User: The target is a DUF4160 domain-containing protein from Pseudomonadota: MPTISMFYGIVIRLYFYDDERYKLPHIHAKYQDHEASFSILDGTVLSGSIPVPKTRLVQAWIEIHRESL

The starting antibody Fv, numbered sequentially along its heavy (HC) and light (LC) chains: VH: EVQLVESGGGLVQPGGSLRLSCAASGFDFSKYLMNWVRQAPGKGLEWVGEIFGKDFHYTTHYAESVKGRFTISRDDSKNSLYLQMNSLKTEDTAVYYCARGFDFEAPGYYSDYGLDPWGQGTTVTVSS VL: DIVMTQTPLSLSVTPGQPASISCKSSQSLLYVDSDGLLNWVLQKPGQSPQRLIYEASKRDSGVPDRFSGSGSGTDFTLKISRVEAEDVGVYYCMQSLERPTFGQGTKLEIK

Predicted starting complex, target first:
Amino acid sequence: MPTISMFYGIVIRLYFYDDERYKLPHIHAKYQDHEASFSILDGTVLSGSIPVPKTRLVQAWIEIHRESL
Amino acid sequence: EVQLVESGGGLVQPGGSLRLSCAASGFDFSKYLMNWVRQAPGKGLEWVGEIFGKDFHYTTHYAESVKGRFTISRDDSKNSLYLQMNSLKTEDTAVYYCARGFDFEAPGYYSDYGLDPWGQGTTVTVSS
Amino acid sequence: DIVMTQTPLSLSVTPGQPASISCKSSQSLLYVDSDGLLNWVLQKPGQSPQRLIYEASKRDSGVPDRFSGSGSGTDFTLKISRVEAEDVGVYYCMQSLERPTFGQGTKLEIK
Repeated sequence: MPTISMFYGIVIRLYFYDDERYKLPHIHAKYQDHEASFSILDGTVLSGSIPVPKTRLVQAWIEIHRESL
Repeated sequence: EVQLVESGGGLVQPGGSLRLSCAASGFDFSKYLMNWVRQAPGKGLEWVGEIFGKDFHYTTHYAESVKGRFTISRDDSKNSLYLQMNSLKTEDTAVYYCARGFDFEAPGYYSDYGLDPWGQGTTVTVSS
Repeated sequence: DIVMTQTPLSLSVTPGQPASISCKSSQSLLYVDSDGLLNWVLQKPGQSPQRLIYEASKRDSGVPDRFSGSGSGTDFTLKISRVEAEDVGVYYCMQSLERPTFGQGTKLEIK
């Protein structure tokens, strides 16, 4: 699960090994003591939570980088 | 003092185009998500769209009612937000407001900041 | 889209009396430790909208303490403990959990 980006206090990792909990590869975003998982396909929050402004930043990041993922 | 001032409204025929501007002052414009919201005569408020900053390639999102016809842009060097409106329809008649969204850098533990402040609005009338 | 439903759509209040406006969302607005990402916005006659309350219950700077917000999840209330003439206008609730959506507005008038 390598760190693939960091911005505005957010750490982004790809996560492939827990497919039974999530059917698709997904993004983990960590912000301080909080974390959330995001669908790469549409950017929806799959589990957990981080503050809404940070959620919107992660979703925008996924949108502009989706083809590279 | 934080201010947003819209301009560029006017009378236009259906199918026409118009460009609105929003001049920002009193804050670091480049650090904020910016929004357009409109209000048809005698009606409530309707979100039109938003634009992110440079680090997110100025990505934009729109309400379905305007998608494909409206384009939001910004010029951070001029502290200015723009709304290009094409293929205008009579239902686009409204007062158009710019509104400041969240600070990209803010430590957002417990809140988004919503839309604050709002500009004074500029009126667009689409009529034959 | 998250649908926001306000009641009543119109209020007529004697000066000095309390007023209460309800807002219901089609989805929970709970987020992290917040009771809800729900804002109250006032548009006074002839003016642009101004935010009064954010995160369901937090007043913006300069907003009188006679305004209070409460509620959680899907049900929210704005109360004015003693209505004054300057409080007239249209009150909107707005969710900020995702792309903003607004209630229909509640017009407050003085009797």

Every structure and binding outcome here is a computed prediction, not a measurement.

Does HC Pro107Asp improve binding, or is it a liability?

Model: It improves predicted binding and becomes the incumbent. In CDR-H3, proline only grazes target Tyr31, whereas aspartate hydrogen-bonds to target Tyr31 and Gln32. A hydrogen-bond acceptor seems to suit this polar patch.

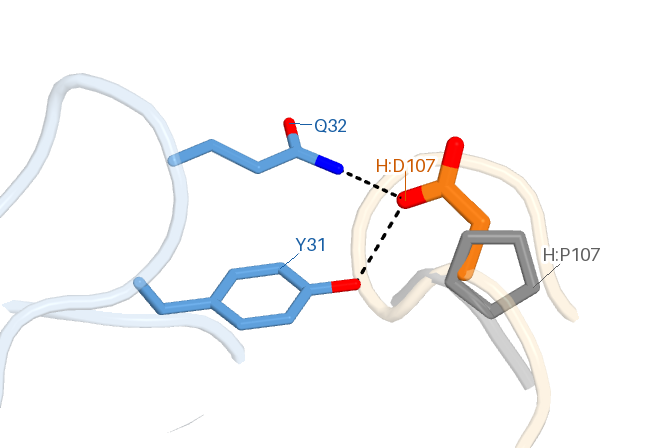
HC Pro107Asp, with the old side chain gray, the new one orange, and target Tyr31 and Gln32 blue. Only one of the repeated predictions is pictured each time, with dashes for its possible hydrogen bonds; only those that persist from model to model count as bonds in the text.

User: Which direction does binding move with HC Phe102Arg?

Model: Sharply downward in the prediction, with no reliable pose. The phenylalanine rests against target Pro53, Arg56 and Leu57. Arginine probably sacrifices that packing while bringing like charges together.

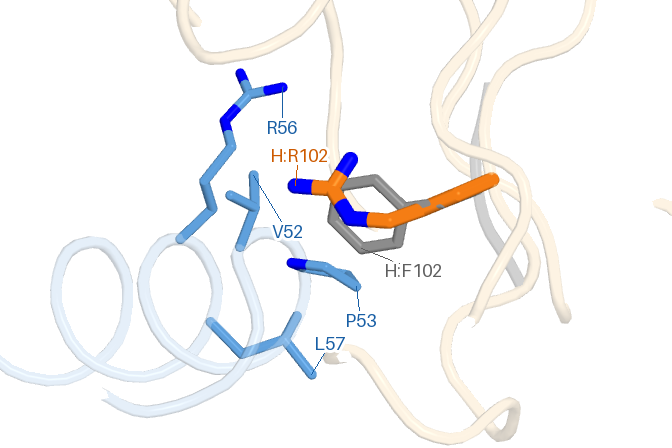
HC Phe102Arg overlaid on the earlier pose, with target Pro53, Arg56 and Leu57.

User: What happens to binding if we go with HC Tyr109Pro?

Model: Predicted binding gets weaker. The tyrosine lies against target Tyr31, Gln32, His34 and Pro51, while proline makes no lasting contact. New contacts elsewhere, with target Ile50 and Val52, apparently cannot replace the ring.

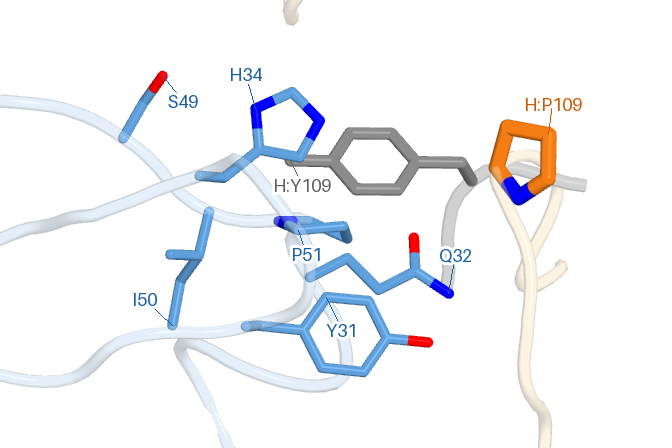
HC Tyr109Pro beside target Tyr31, Gln32, His34 and Pro51.

User: How does HC Gly108Phe alter recognition of the target?

Model: Modelled recognition worsens greatly. The glycine backbone hydrogen-bonds to target Tyr31, and the variant has no convincing placement. A bulky residue may crowd the site or disfavor the loop shape that glycine allows.

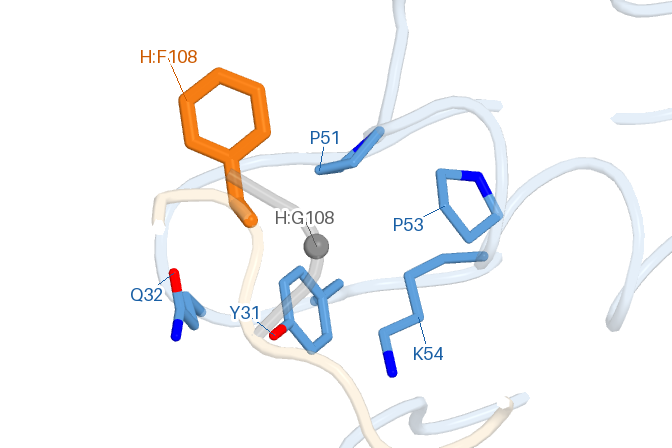
HC Gly108Phe near target Tyr31, Gln32 and Lys54.

User: Is the HC Phe52Trp variant an improvement over the incumbent?

Model: No, it's a large predicted step backward. This CDR-H2 phenylalanine meets Leu57 and Ala60 on the target helix. With tryptophan the pose is uncertain, perhaps because the larger ring doesn't fit.

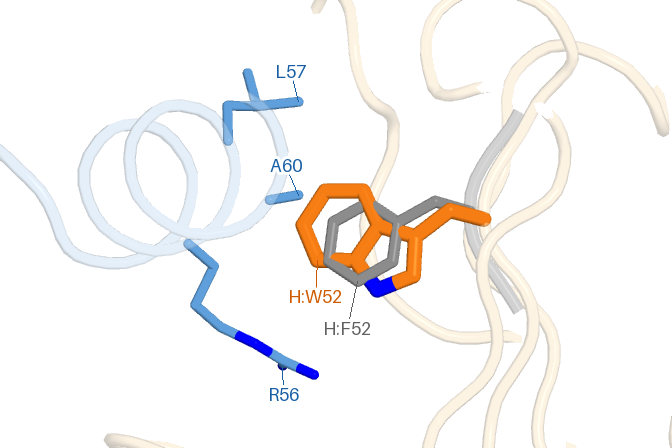
HC Phe52Trp beside target Arg56, Leu57 and Ala60.

User: Give a verdict on HC His57Arg: tighter, looser, or the same?

Model: About the same, as computed, so histidine stays. Both residues touch target Ile64. Arginine adds a hydrogen bond to its backbone, without evident benefit.

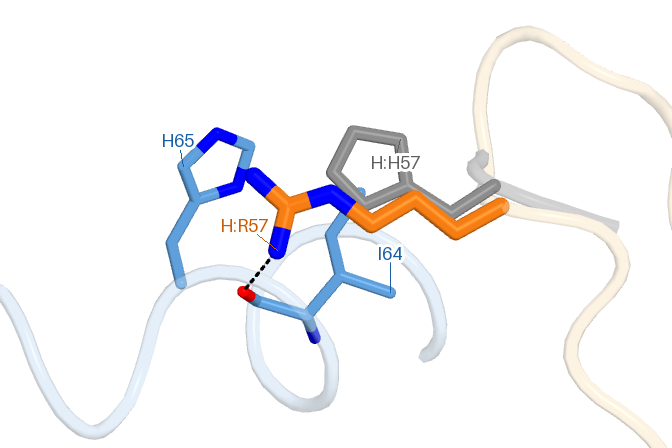
HC His57Arg with target Ile64 and His65.

User: Does HC Phe56Tyr + HC Tyr109Arg improve binding, or is it a liability?

Model: It's a severe predicted liability, leaving no trustworthy pose. HC Phe56 nestles among target Phe7, Tyr8, Leu57, Ala60 and Trp61, where a hydroxyl may be costly to bury. HC Tyr109Arg removes the ring beside target His34 and Pro51. Either mutation could be responsible.

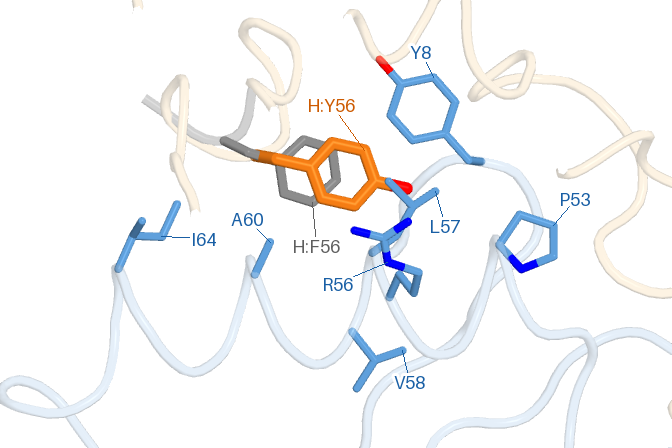
HC Phe56Tyr overlaid on the earlier pose, with target Tyr8, Leu57 and Ala60.

User: Which way does binding move with HC Ser111Phe + LC Leu37Ile?

Model: Downward, by prediction. HC Ser111 brushes target Pro53, and phenylalanine finds no stable contact there. LC Leu37 sits against target Val52, which isoleucine hardly reaches. Poorer packing is plausible, but the two effects can't be separated.

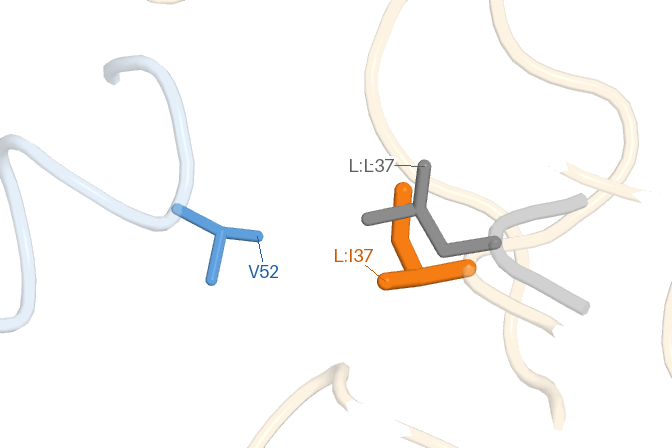
LC Leu37Ile beside target Val52.

User: What happens with HC Glu50Arg + LC Tyr31Phe?

Model: Expected binding gets much weaker, and the pose is unresolved. HC Glu50 forms a salt bridge with target Arg56, so arginine likely turns attraction into repulsion. The LC mutation also removes a hydroxyl from a residue that hydrogen-bonds to the target Val52 backbone. This variant alone can't apportion the loss.

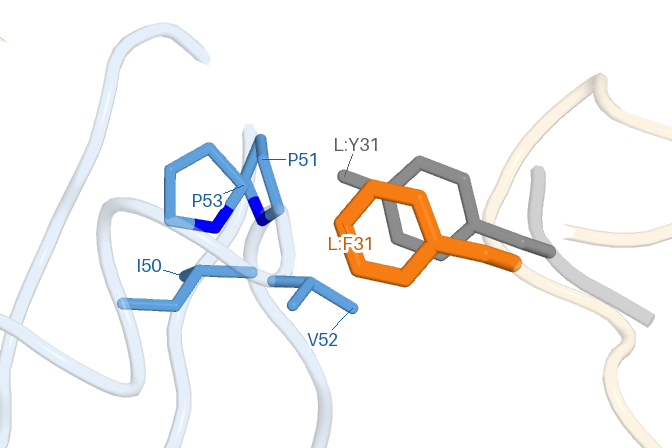
LC Tyr31Phe overlaid on the earlier pose, with target Ile50 through Pro53.

User: How does HC Glu105Asp + LC Tyr31Phe alter recognition?

Model: Predicted recognition is essentially unchanged, and neither mutation is kept. Aspartate preserves glutamate's contact with target Tyr8. LC Phe31 loses the backbone hydrogen bond but covers target Ile50 as well as Pro51 and Val52, while HC Asp107 loses its bond to target Tyr31. Tolerance of LC Phe31 here points to HC Glu50Arg as the previous variant's likelier problem.

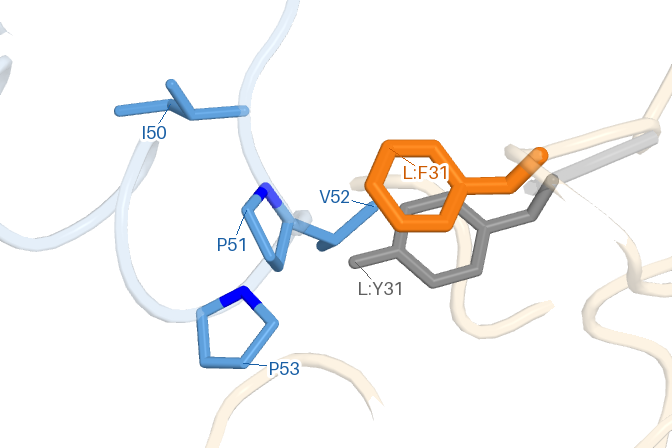
LC Tyr31Phe beside target Ile50 through Pro53.

User: Is HC Phe52Arg an improvement over the incumbent?

Model: No, predicted binding is far worse, with no dependable pose. A flexible, charged chain replaces the ring against target Leu57 and Ala60. Since tryptophan also fares badly, both size and hydrophobicity seem to matter.

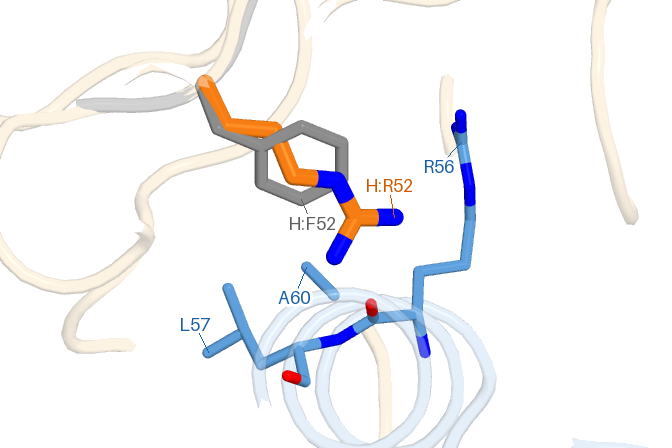
HC Phe52Arg overlaid on the earlier pose, with target Arg56, Leu57 and Ala60.

User: Your verdict on HC Asp107Ala: tighter, looser, or the same?

Model: Much looser, as modelled, with uncertain placement. Alanine's methyl group cannot make aspartate's hydrogen bonds to target Tyr31 and Gln32. The original proline lacks them too yet still docks, so loop shape may also contribute.

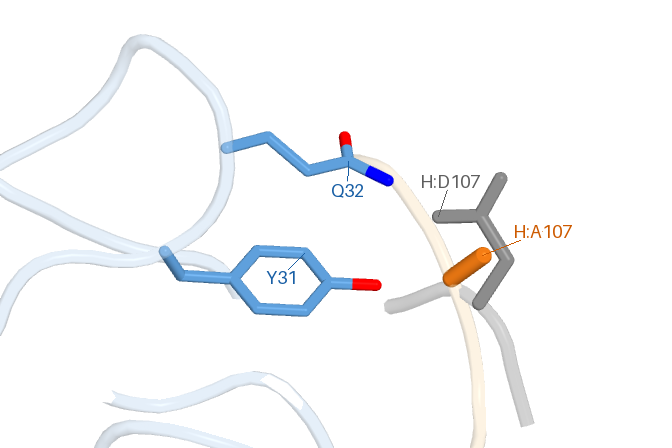
HC Asp107Ala beside target Tyr31 and Gln32.

User: Does HC Asp55Val help binding, or is it a liability?

Model: Neither; it's predicted to be neutral, and aspartate stays. Valine gives up a hydrogen bond to target Tyr8 but still leans on that residue, suggesting the bond is dispensable.

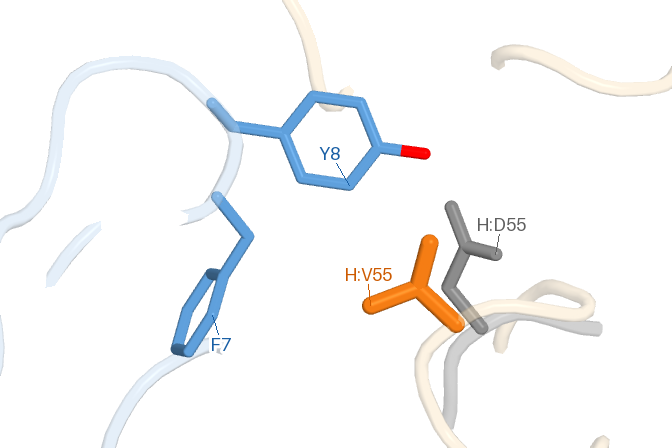
HC Asp55Val with target Phe7 and Tyr8.

User: Which direction does binding move with LC Tyr31Asp?

Model: Upward in the prediction, so it joins HC Asp107 in the incumbent. Like tyrosine, this CDR-L1 aspartate touches target Pro51 and Val52 and hydrogen-bonds to the latter's backbone. Neighboring LC Val32 now reaches target Ser49, Ile50 and Pro51, although HC His61 loses packing against target Glu63. The smaller residue may let the loop settle closer.

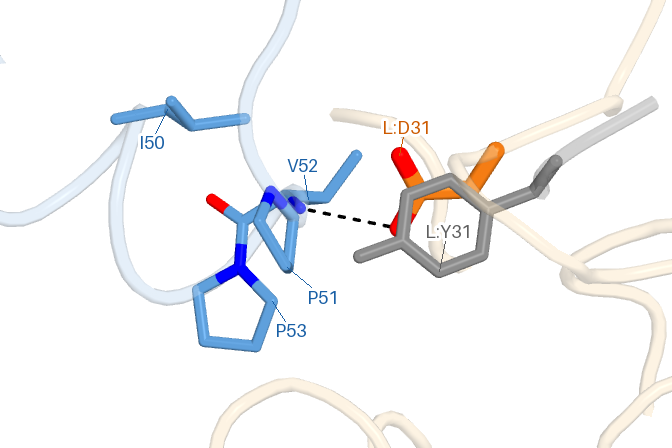
LC Tyr31Asp beside target Ile50 through Pro53.

User: What happens if we go with HC Asp107Thr + LC Asp31Tyr?

Model: Computed binding gets far weaker. Threonine only skims target Tyr31 and Gln32, losing aspartate's hydrogen bond, and HC Tyr109 slips off both. The restored LC tyrosine bonds to the backbone of target Ile50 instead of Val52, and LC Val32 leaves target Ser49. That reversal undoes an earlier gain, so both mutations may contribute.

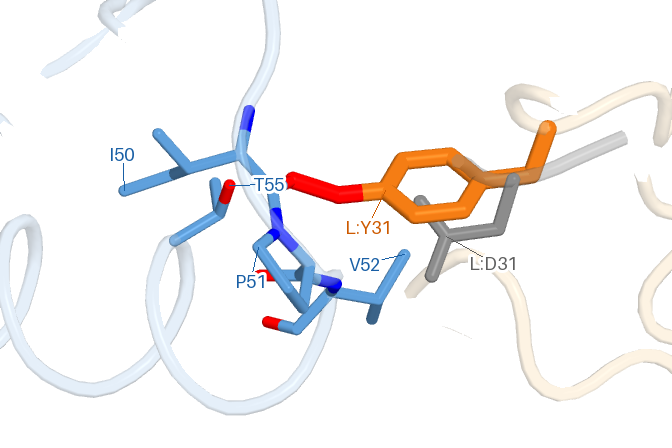
LC Asp31Tyr with target Ile50, Pro51, Val52 and Thr55.

User: How does HC Glu105Leu alter recognition?

Model: Modelled recognition worsens. Leucine keeps the contact with target Tyr8, but HC Phe52 parts from target Arg56, and HC Tyr109 from target Tyr31 and Gln32. The cost appears indirect, perhaps through a shift of CDR-H3.

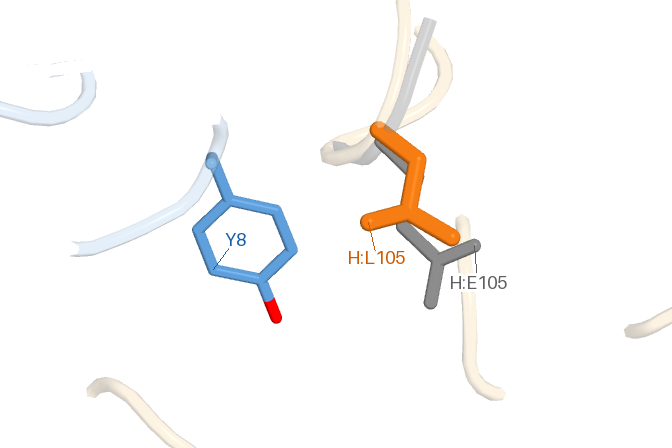
HC Glu105Leu beside target Tyr8.

User: Is HC Tyr109Phe + HC Tyr113Leu an improvement over the incumbent?

Model: Yes, a predicted improvement, and both mutations are kept. HC Phe109 loses a hydrogen bond to target His34 but retains the ring's packing against target Tyr31, Gln32, His34 and Pro51. HC Leu113 covers target Val52 and Pro53, as tyrosine does. HC Thr59 gains packing against target Ile64, and HC Ser111 against target Pro53. Trimming may allow a closer fit, though neither mutation can be credited alone.

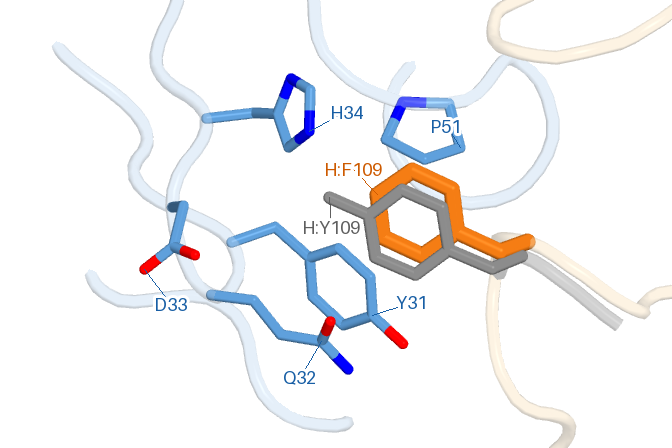
HC Tyr109Phe beside target Tyr31, Gln32, His34 and Pro51.

User: Give a verdict on HC Glu105Ile: tighter, looser, or the same?

Model: Looser, by prediction, so glutamate stays. Both residues touch target Tyr8, and LC Val32 gains contact with target His34, so the contacts don't explain the decline.

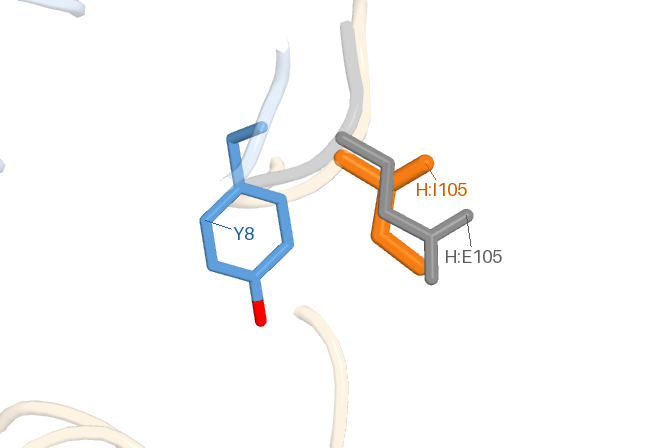
HC Glu105Ile beside target Tyr8.

User: Which design comes out best overall?

Model: The one carrying HC Pro107Asp + HC Tyr109Phe + HC Tyr113Leu + LC Tyr31Asp. It is predicted to bind far better than the start, with a confidently modelled interface.

Its sequence: VH: EVQLVESGGGLVQPGGSLRLSCAASGFDFSKYLMNWVRQAPGKGLEWVGEIFGKDFHYTTHYAESVKGRFTISRDDSKNSLYLQMNSLKTEDTAVYYCARGFDFEADGFYSDLGLDPWGQGTTVTVSS VL: DIVMTQTPLSLSVTPGQPASISCKSSQSLLDVDSDGLLNWVLQKPGQSPQRLIYEASKRDSGVPDRFSGSGSGTDFTLKISRVEAEDVGVYYCMQSLERPTFGQGTKLEIK

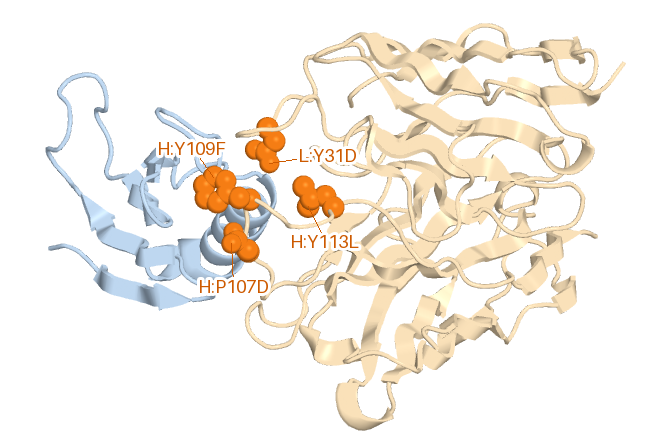
The final complex, with the target pale blue, the binder pale orange and the mutated side chains as orange spheres.

User: What does this target want from a binder?

Model: The predictions favor a hydrophobic core against the target helix and nearby Phe7 and Tyr8, supplied by HC Phe52, Phe56, Phe102 and Phe104, with acidic HC Glu50 pairing with target Arg56. Around target Tyr31, they favor aspartate at HC 107, glycine at HC 108 and an aromatic ring at HC 109, whose hydroxyl is optional. Near target Pro51 through Pro53, they favor a small polar residue, aspartate, at LC 31, alongside leucines at LC 37 and HC 113.

They argue against arginine at HC 52 or 102, and probably HC 50; extra bulk at HC 52 or 108; alanine at HC 107; and proline at HC 109. HC 105 appears to prefer an acidic side chain to a branched hydrophobic one. HC 55 and 57 look more forgiving: losing or adding a hydrogen bond there leaves predicted binding about the same.